An arginine stands in the middle of a largely hydrophobic helix on the target, a phosphoglycerate mutase from Bacillaceae, and a 73-residue minibinder is modelled against that helix and its surroundings. Every structure and every change in binding described here is computed, and none is measured.

Target sequence: MKIGLVRHFKVIRGYPEKKIISQKELFQWIEEYETSDIEDGTVDLGGIEWTKCYSSDVHRAVKTAQQIFSGEIVKMKELREIPMYPLFNRNMKLPFLMWAILVRTAWLINHKSQLETKYDVEKRINSVLDLIMQSQNENILIVGHGAFLMMMSKELLKRGFIGKKITRPENGKLYIFEKI

Starting binder sequence: GSFLIVMAYLSIIVVLVVDGDKKKAKEVAKELFKKAKPEEVLETYSFNFPGMEGSDDFKEISKILNEVIKESQ

Co-folded model of the target and the binder:
Amino acid sequence: MKIGLVRHFKVIRGYPEKKIISQKELFQWIEEYETSDIEDGTVDLGGIEWTKCYSSDVHRAVKTAQQIFSGEIVKMKELREIPMYPLFNRNMKLPFLMWAILVRTAWLINHKSQLETKYDVEKRINSVLDLIMQSQNENILIVGHGAFLMMMSKELLKRGFIGKKITRPENGKLYIFEKI
Amino acid sequence: GSFLIVMAYLSIIVVLVVDGDKKKAKEVAKELFKKAKPEEVLETYSFNFPGMEGSDDFKEISKILNEVIKESQ
């Protein structure tokens, strides 16, 4: 069986004009990113006959899946990105990228501000893979999100799939994992 | 492990790039690569910033990291 991981096409939303922003401005940008449209595109599917497609239920993933797979797309909330939550109640301004580092550090150390833990993410990765492994004679596409797919690629390797860990998830690129 | 070390160095690099001190940012990146392999650094960098890869500061930091990697070969 082959499993193909695809990160959704690039989101059109630009970036904050200020280099230094508040936490409120960060989360306003995140909301605009989450509701924005994507660039149209194509994915090199590797000459493989893909027979099933699972997608995150978020618009950017669904629209990508619809552009690359002609069959039924099974939408799953379990394929959503690792969410970012507000860290604290202070009126601070920091560089745009610094906010991301702080949120992901808080997530890594299981800080209470981040409502979905690493364990929770691993649990939904395994839930999806357990479901998909019921179709071992099929080639299956999964359309999802950057950080989540990086973690899923590690789990596929732990399950004995042959492939390369995703270390830099590119939009609209196929990453193939195979178990014989 | 090395993830928290990489995060600490990346935060310093972000501040230096925002302040326009690319030379010091590159010096800090060189110290980071003494403590972590290029794959680990780039993986940690990608994990932090999904959706932010098109920002000017992300691109500038990526350029600095890639320059340091090339110079170490």

That arginine is the target's R104. The binder's first helix lies along target residues P95 to L108, while its third helix and the following loop reach toward target M150, K165 and Y15. Each candidate carries one or more binder mutations and is compared with the working design, the best so far, which is initially the starting binder.

Would F49Y hurt how this binder sticks to the target?

Prediction: Yes, it is expected to hurt badly. F49, in the third helix, rests against target L97, A100 and I101. With tyrosine the binder adopts another pose, and Y49 meets target L94 instead. The added hydroxyl may be awkward to accommodate in this version of the interface. F49 stays.

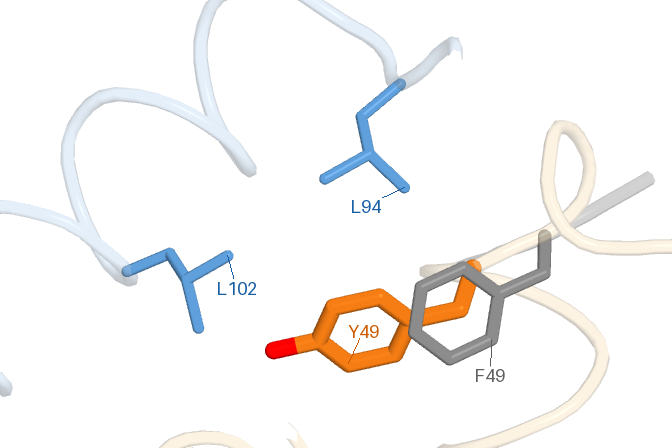
Close-up of F49Y near target L94 and L102, with the binders overlaid, the old side chain gray, the new one orange and target residues blue. Only one of the repeated predictions is pictured each time, with dashes for its possible hydrogen bonds; the text follows the consensus of the predictions, so the two can differ.

Does the V18L variant bind the target less or more avidly than the working design?

Prediction: Less avidly. Valine and leucine both touch target P95 from the first helix, so the extra carbon finds no new partner. Elsewhere, binder S55 loses target F96, suggesting that the larger side chain nudges the fit. V18 stays.

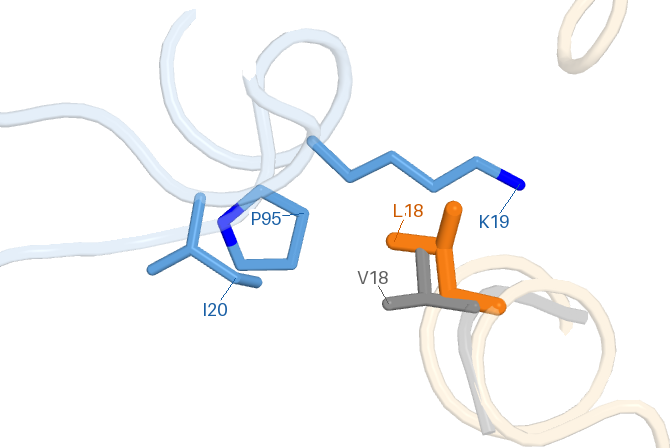
Close-up of V18L with target K19, I20 and P95.

Does the S55Y variant bind more tightly than the working design does?

Prediction: Yes, more tightly in the model. S55, in the loop after the third helix, touches target Y15 and F96. Tyrosine keeps both and reaches L97, while binder G51 gains a backbone hydrogen bond to target Y15. These gains seem to outweigh binder V14 leaving target P95 and binder P50 leaving target A147. S55Y joins the working design.

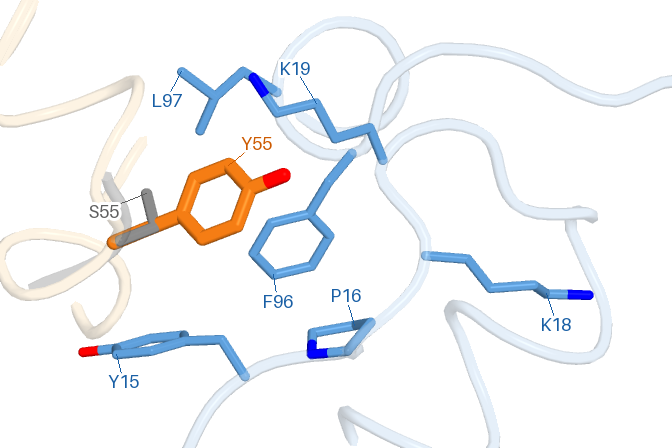
Close-up of S55Y with target residues including Y15, F96 and L97.

If F3M/L10F/T44Q/M52P were the only difference from the working design, would binding remain the same?

Prediction: No, it would be expected to fall sharply, and the binder can no longer be placed reliably. Beforehand, F3 touches target L108, L10 grazes target I101, and T44 has no lasting partner. M52 nestles among target W29, F96, L97 and A100. Replacing that long, flexible loop residue with a short, rigid proline is a plausible cause, but the mutations are not separated. None is kept.

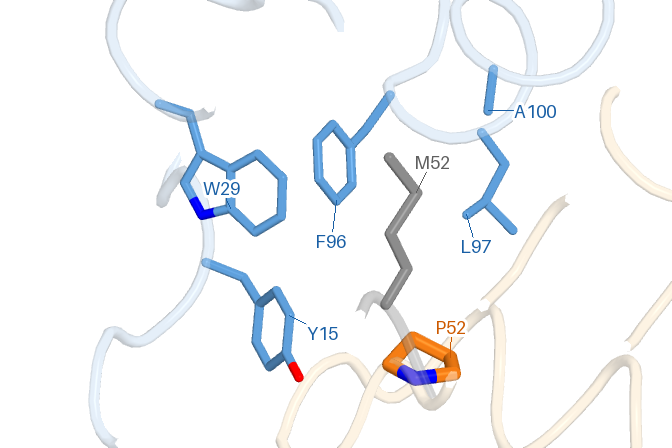
Close-up of M52P, overlaid on the earlier pose, with target Y15, W29, F96, L97 and A100.

What's the verdict on M7I/S11M/K22T/N48T?

Prediction: Neutral, with computed binding about unchanged. In the first helix, I7 keeps target I101 but gives up methionine's reach to R104 and T105, and M11 touches the same target M98 and I101 as serine. Position 22 stays clear of the target. In the third helix, position 48 trades target R104 for I101, and binder L4 also loses target I109. Gains and losses could be cancelling. The working design stands.

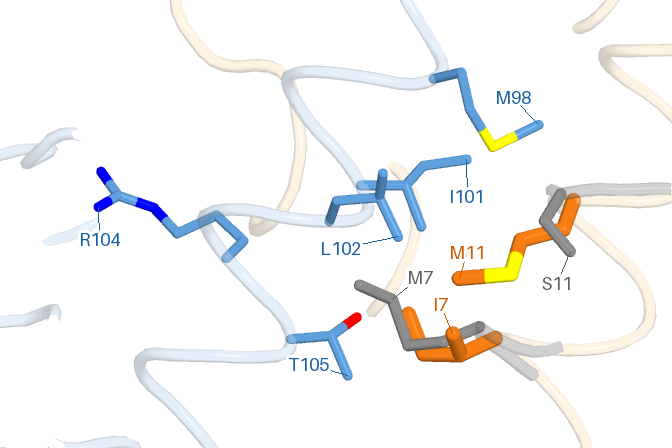
Close-up of S11M and M7I with target M98, I101, L102, R104 and T105.

True or false: F49V strengthens binding to the target.

Prediction: False; modelled binding gets far weaker. Valine only brushes target L97 and A100 and misses I101, all of which the phenylalanine covers. Binder S11 loses target I101 too. New contacts from binder S46 to target R168 and binder F58 to target L97 do not compensate. Valine is probably too small for this hydrophobic patch, and F49 stays.

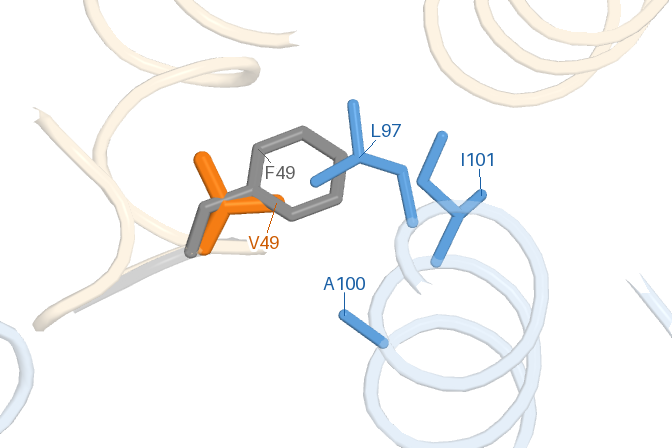
Close-up of F49V with target L97, A100 and I101.

Would F3P/P50A/Y55D/S62E hurt the binder's hold on the target?

Prediction: No, it should help, actually. E62, in the fourth helix, forms a salt bridge with target R168 where serine had no steady partner. A50 settles against target G146 and A147, which proline only skimmed. D55 keeps target Y15 and F96 but releases L97, and P3 has only a faint hold on target L108.

Elsewhere, binder V18, S46 and M52 gain target K19, R168 and M84 respectively, while binder F47 loses target R104 and binder G54 loses its backbone hydrogen bond to target Y15. The charge pair and the closer loop are plausible contributors, though neither is isolated. All four mutations are carried forward.

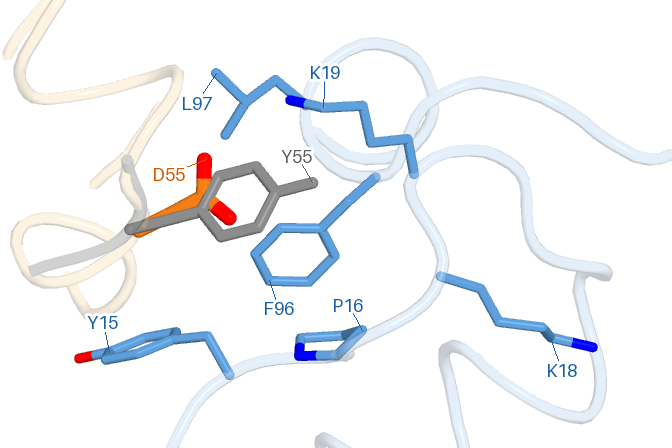
Close-up of Y55D with target residues including Y15, K19, F96 and L97.

Is the I61Y variant a less or a more avid binder than the working design?

Prediction: A less avid one. I61, in the fourth helix, lightly touches target L97, whereas tyrosine makes no lasting contact. Binder A50 and M52 lose target A147 and M84, although binder M7 and F47 gain target L108 and R104. The bulky ring may unsettle the loop indirectly. I61 stays.

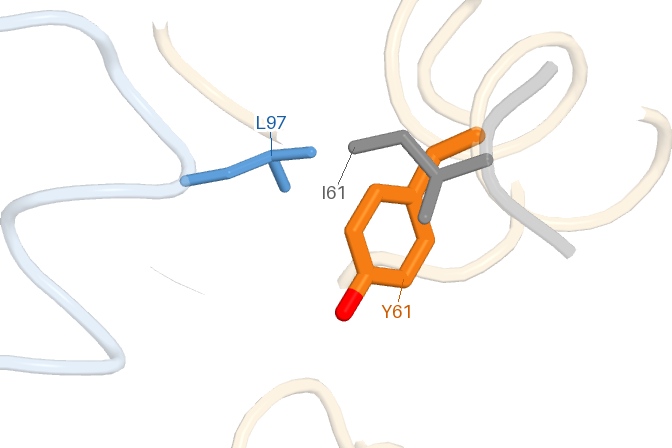
Close-up of I61Y with target L97.

Does D55A give tighter binding than the working design has?

Prediction: No, it should bind about as tightly. Alanine touches target Y15 and F96 just as aspartate does, and binder P3 moves closer to target L108. The negative charge at position 55 therefore appears dispensable. The working design keeps D55.

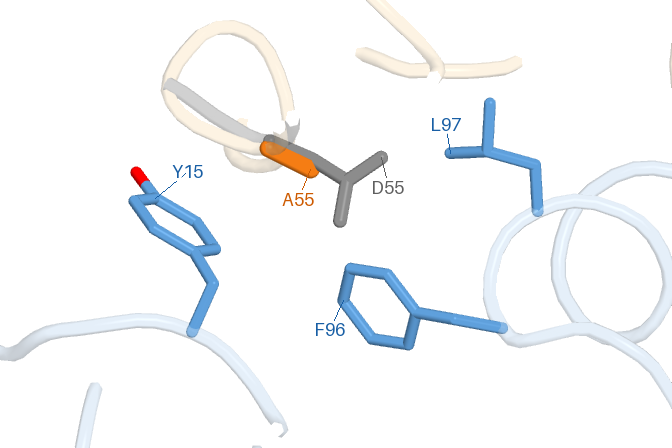
Close-up of D55A with target Y15, F96 and L97.

With V18L/L42T/E43S/F47L as the only difference, would binding remain the same?

Prediction: No, it would drop steeply in the model, which finds no dependable placement for the binder. Beforehand, V18 touches target K19 and P95, and L42 grazes target T167. E43 forms salt bridges with target K154 and K165, and F47 sits among target I82, W107, A147, M150 and M151. Removing that charge and shrinking that ring could both be costly, and V18L is unfavourable alone in an earlier design, so blame cannot be assigned. The set is dropped.

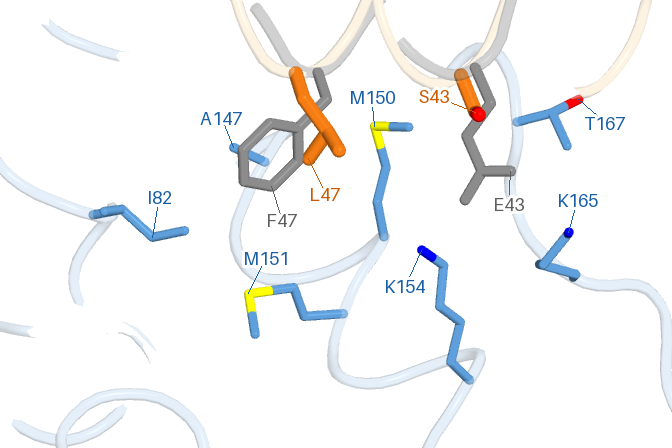
Close-up of F47L and E43S, overlaid on the earlier pose, with target residues including I82, M150, M151, K154 and K165.

What's the verdict on S46K?

Prediction: Strongly unfavourable, with much weaker computed binding. S46, in the third helix, fits against target M150 and R168 and hydrogen-bonds to the backbone of target T167. With lysine the binder takes a different pose, in which K46 has no steady partner. A long, positive side chain probably suits neither the close quarters nor the neighbouring arginine. S46 stays.

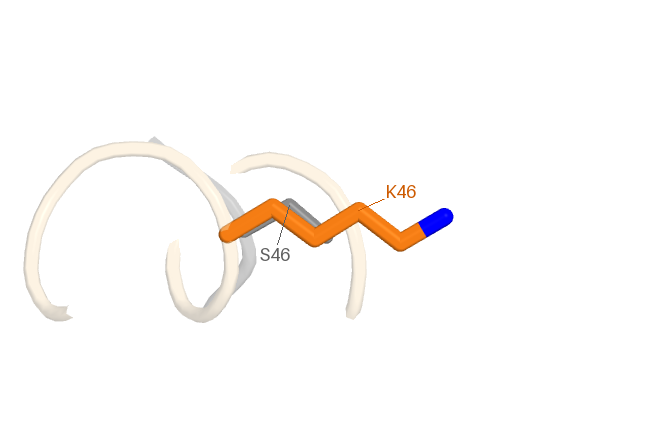
Close-up of S46K with the binders overlaid and no target residue near enough to draw.

True or false: F47Q strengthens binding to the target.

Prediction: False; binding is expected to be far weaker. The phenylalanine occupies the pocket formed by target I82, W107, A147, M150 and M151. With glutamine the binder sits differently, and Q47 holds on to nothing. A polar amide is likely a poor substitute for an aromatic ring in such oily surroundings. F47 stays.

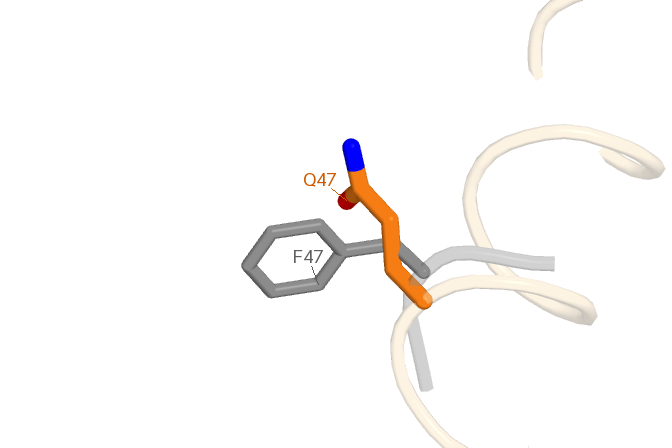
Close-up of F47Q with the binders overlaid and no target residue within drawing range.

Would F49Y hurt binding in the present working design?

Prediction: No, likely no real effect. This time tyrosine keeps target L97, A100 and I101 and adds a hydrogen bond to the L97 backbone. Binder F47 gains target R104, while binder V14 loses target M98. The contrast with the starting binder suggests that tolerance for the hydroxyl depends on the rest of the design, which now differs at neighbouring position 50 among others. F49 is retained.

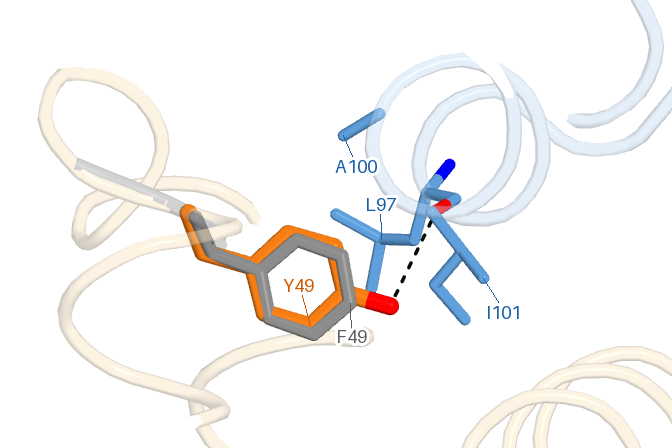
Close-up of F49Y with target L97, A100 and I101.

Does the L10P variant bind less or more avidly than the working design?

Prediction: Far less avidly, with no trustworthy pose emerging. L10 makes only glancing contact with target I101, so little is lost directly. It lies within the first helix, however, where proline cannot donate the usual backbone hydrogen bond and probably distorts the binder. L10 stays.

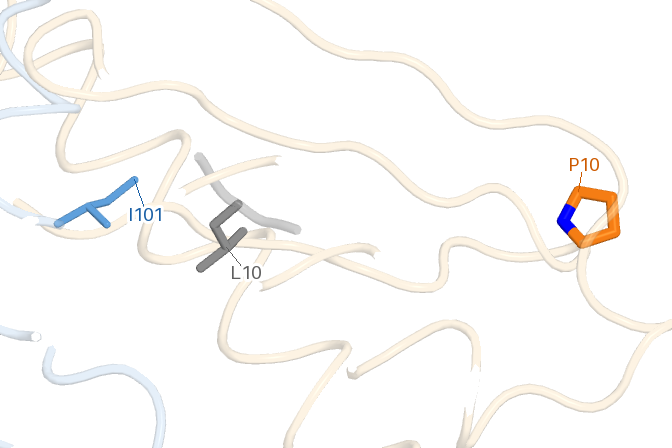
Close-up of L10P, overlaid on the earlier pose, with target I101.

Does the V15M variant hold the target more tightly than the working design does?

Prediction: No, about as tightly by computation. From the first helix, valine just reaches target M98, whereas methionine lies against both M98 and P95. Binder M7 gains target I101, and binder V18 loses target K19. The extra hydrophobic contact seems to bring no net benefit, so V15 stays.

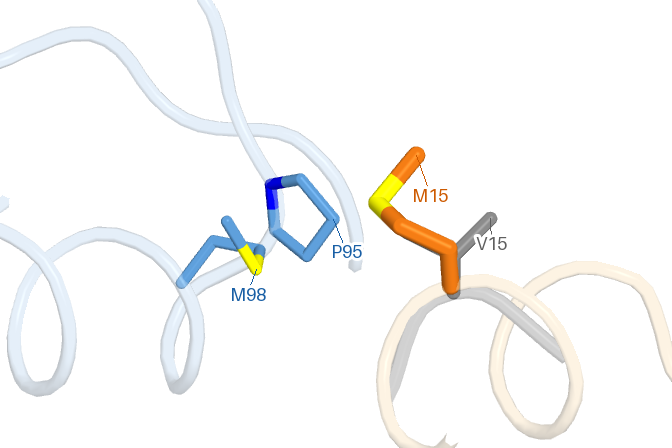
Close-up of V15M with target P95 and M98.

If N48T were the only difference, would binding remain the same?

Prediction: No, it is expected to increase. Asparagine touches only target R104, while threonine also meets A100 and I101, where its methyl group plausibly suits the hydrophobic surface. Binder F47 gains target R104, and binder M7 shifts from target T105 to L108, which binder L4 releases. In the earlier neutral set, the benefit may have been masked by the other mutations or a different background. N48T joins the working design.

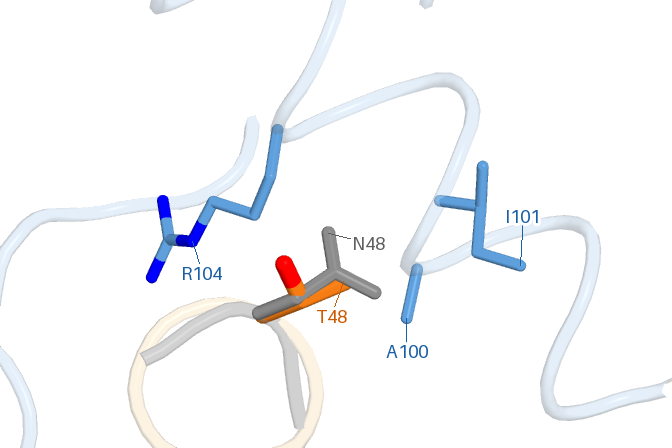
Close-up of N48T with target A100, I101 and R104.

What's the verdict on E43A/A50Q/E53Q/D55W?

Prediction: Very unfavourable, with far weaker modelled binding. A43 touches target T167 but gives up glutamate's salt bridges to K154 and K165 and its contact with M150. In the loop, Q53 turns a salt bridge with target R7 into a hydrogen bond. Q50 keeps target G146 and A147 and adds a backbone hydrogen bond to R7, and W55 extends from target Y15 and F96 to K19 and L97.

Binder G54 regains its hydrogen bond to target Y15, but binder V18, L42 and F47 lose target K19, T167 and M151 respectively. The missing charge pairs may outweigh the added contacts, though no mutation is isolated. None is kept.

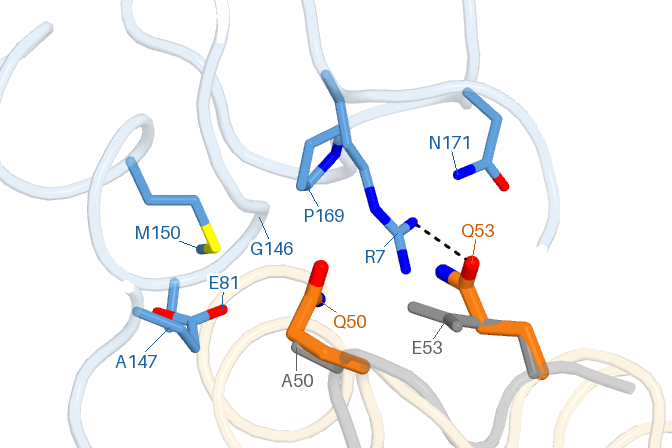
Close-up of A50Q and E53Q with target residues including R7, G146 and A147.

The best design overall is the N48T candidate, which differs from the start by F3P/N48T/P50A/S55D/S62E. It is predicted to bind far better than the starting binder, with a confidently modelled interface.

Final binder sequence: GSPLIVMAYLSIIVVLVVDGDKKKAKEVAKELFKKAKPEEVLETYSFTFAGMEGDDDFKEIEKILNEVIKESQ

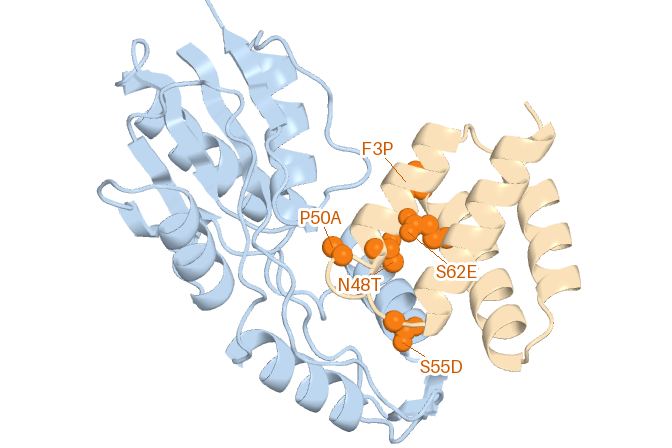
The whole final complex, with the target pale blue, the binder pale orange and the side chains that differ from the start as orange spheres.

For this target, the predictions favor a hydrophobic centre carried by the binder's third helix and following loop. Position 47 wants an aromatic ring in the pocket by target W107 and M151, and position 49 wants one over target L97, A100 and I101, where phenylalanine is more dependable than tyrosine. Small side chains flank them: serine at 46 by the target's T167 backbone, and threonine at 48 by target I101 and R104. The best design also places A50 against target G146 and A147, and M52 by target W29 and F96, though neither is tested alone.

Around that centre, it pairs binder acids with target bases: E39 and E43 with K165, E43 also with K154, E53 with R7, D57 with K19, and E62 with R168. These look worth keeping, although their individual contributions are unknown. Positions 15 and 55 allow some variety. The predictions argue against a polar residue at 47, a small one at 49, lysine at 46, proline in the middle of the first helix, and added bulk at 18 or 61.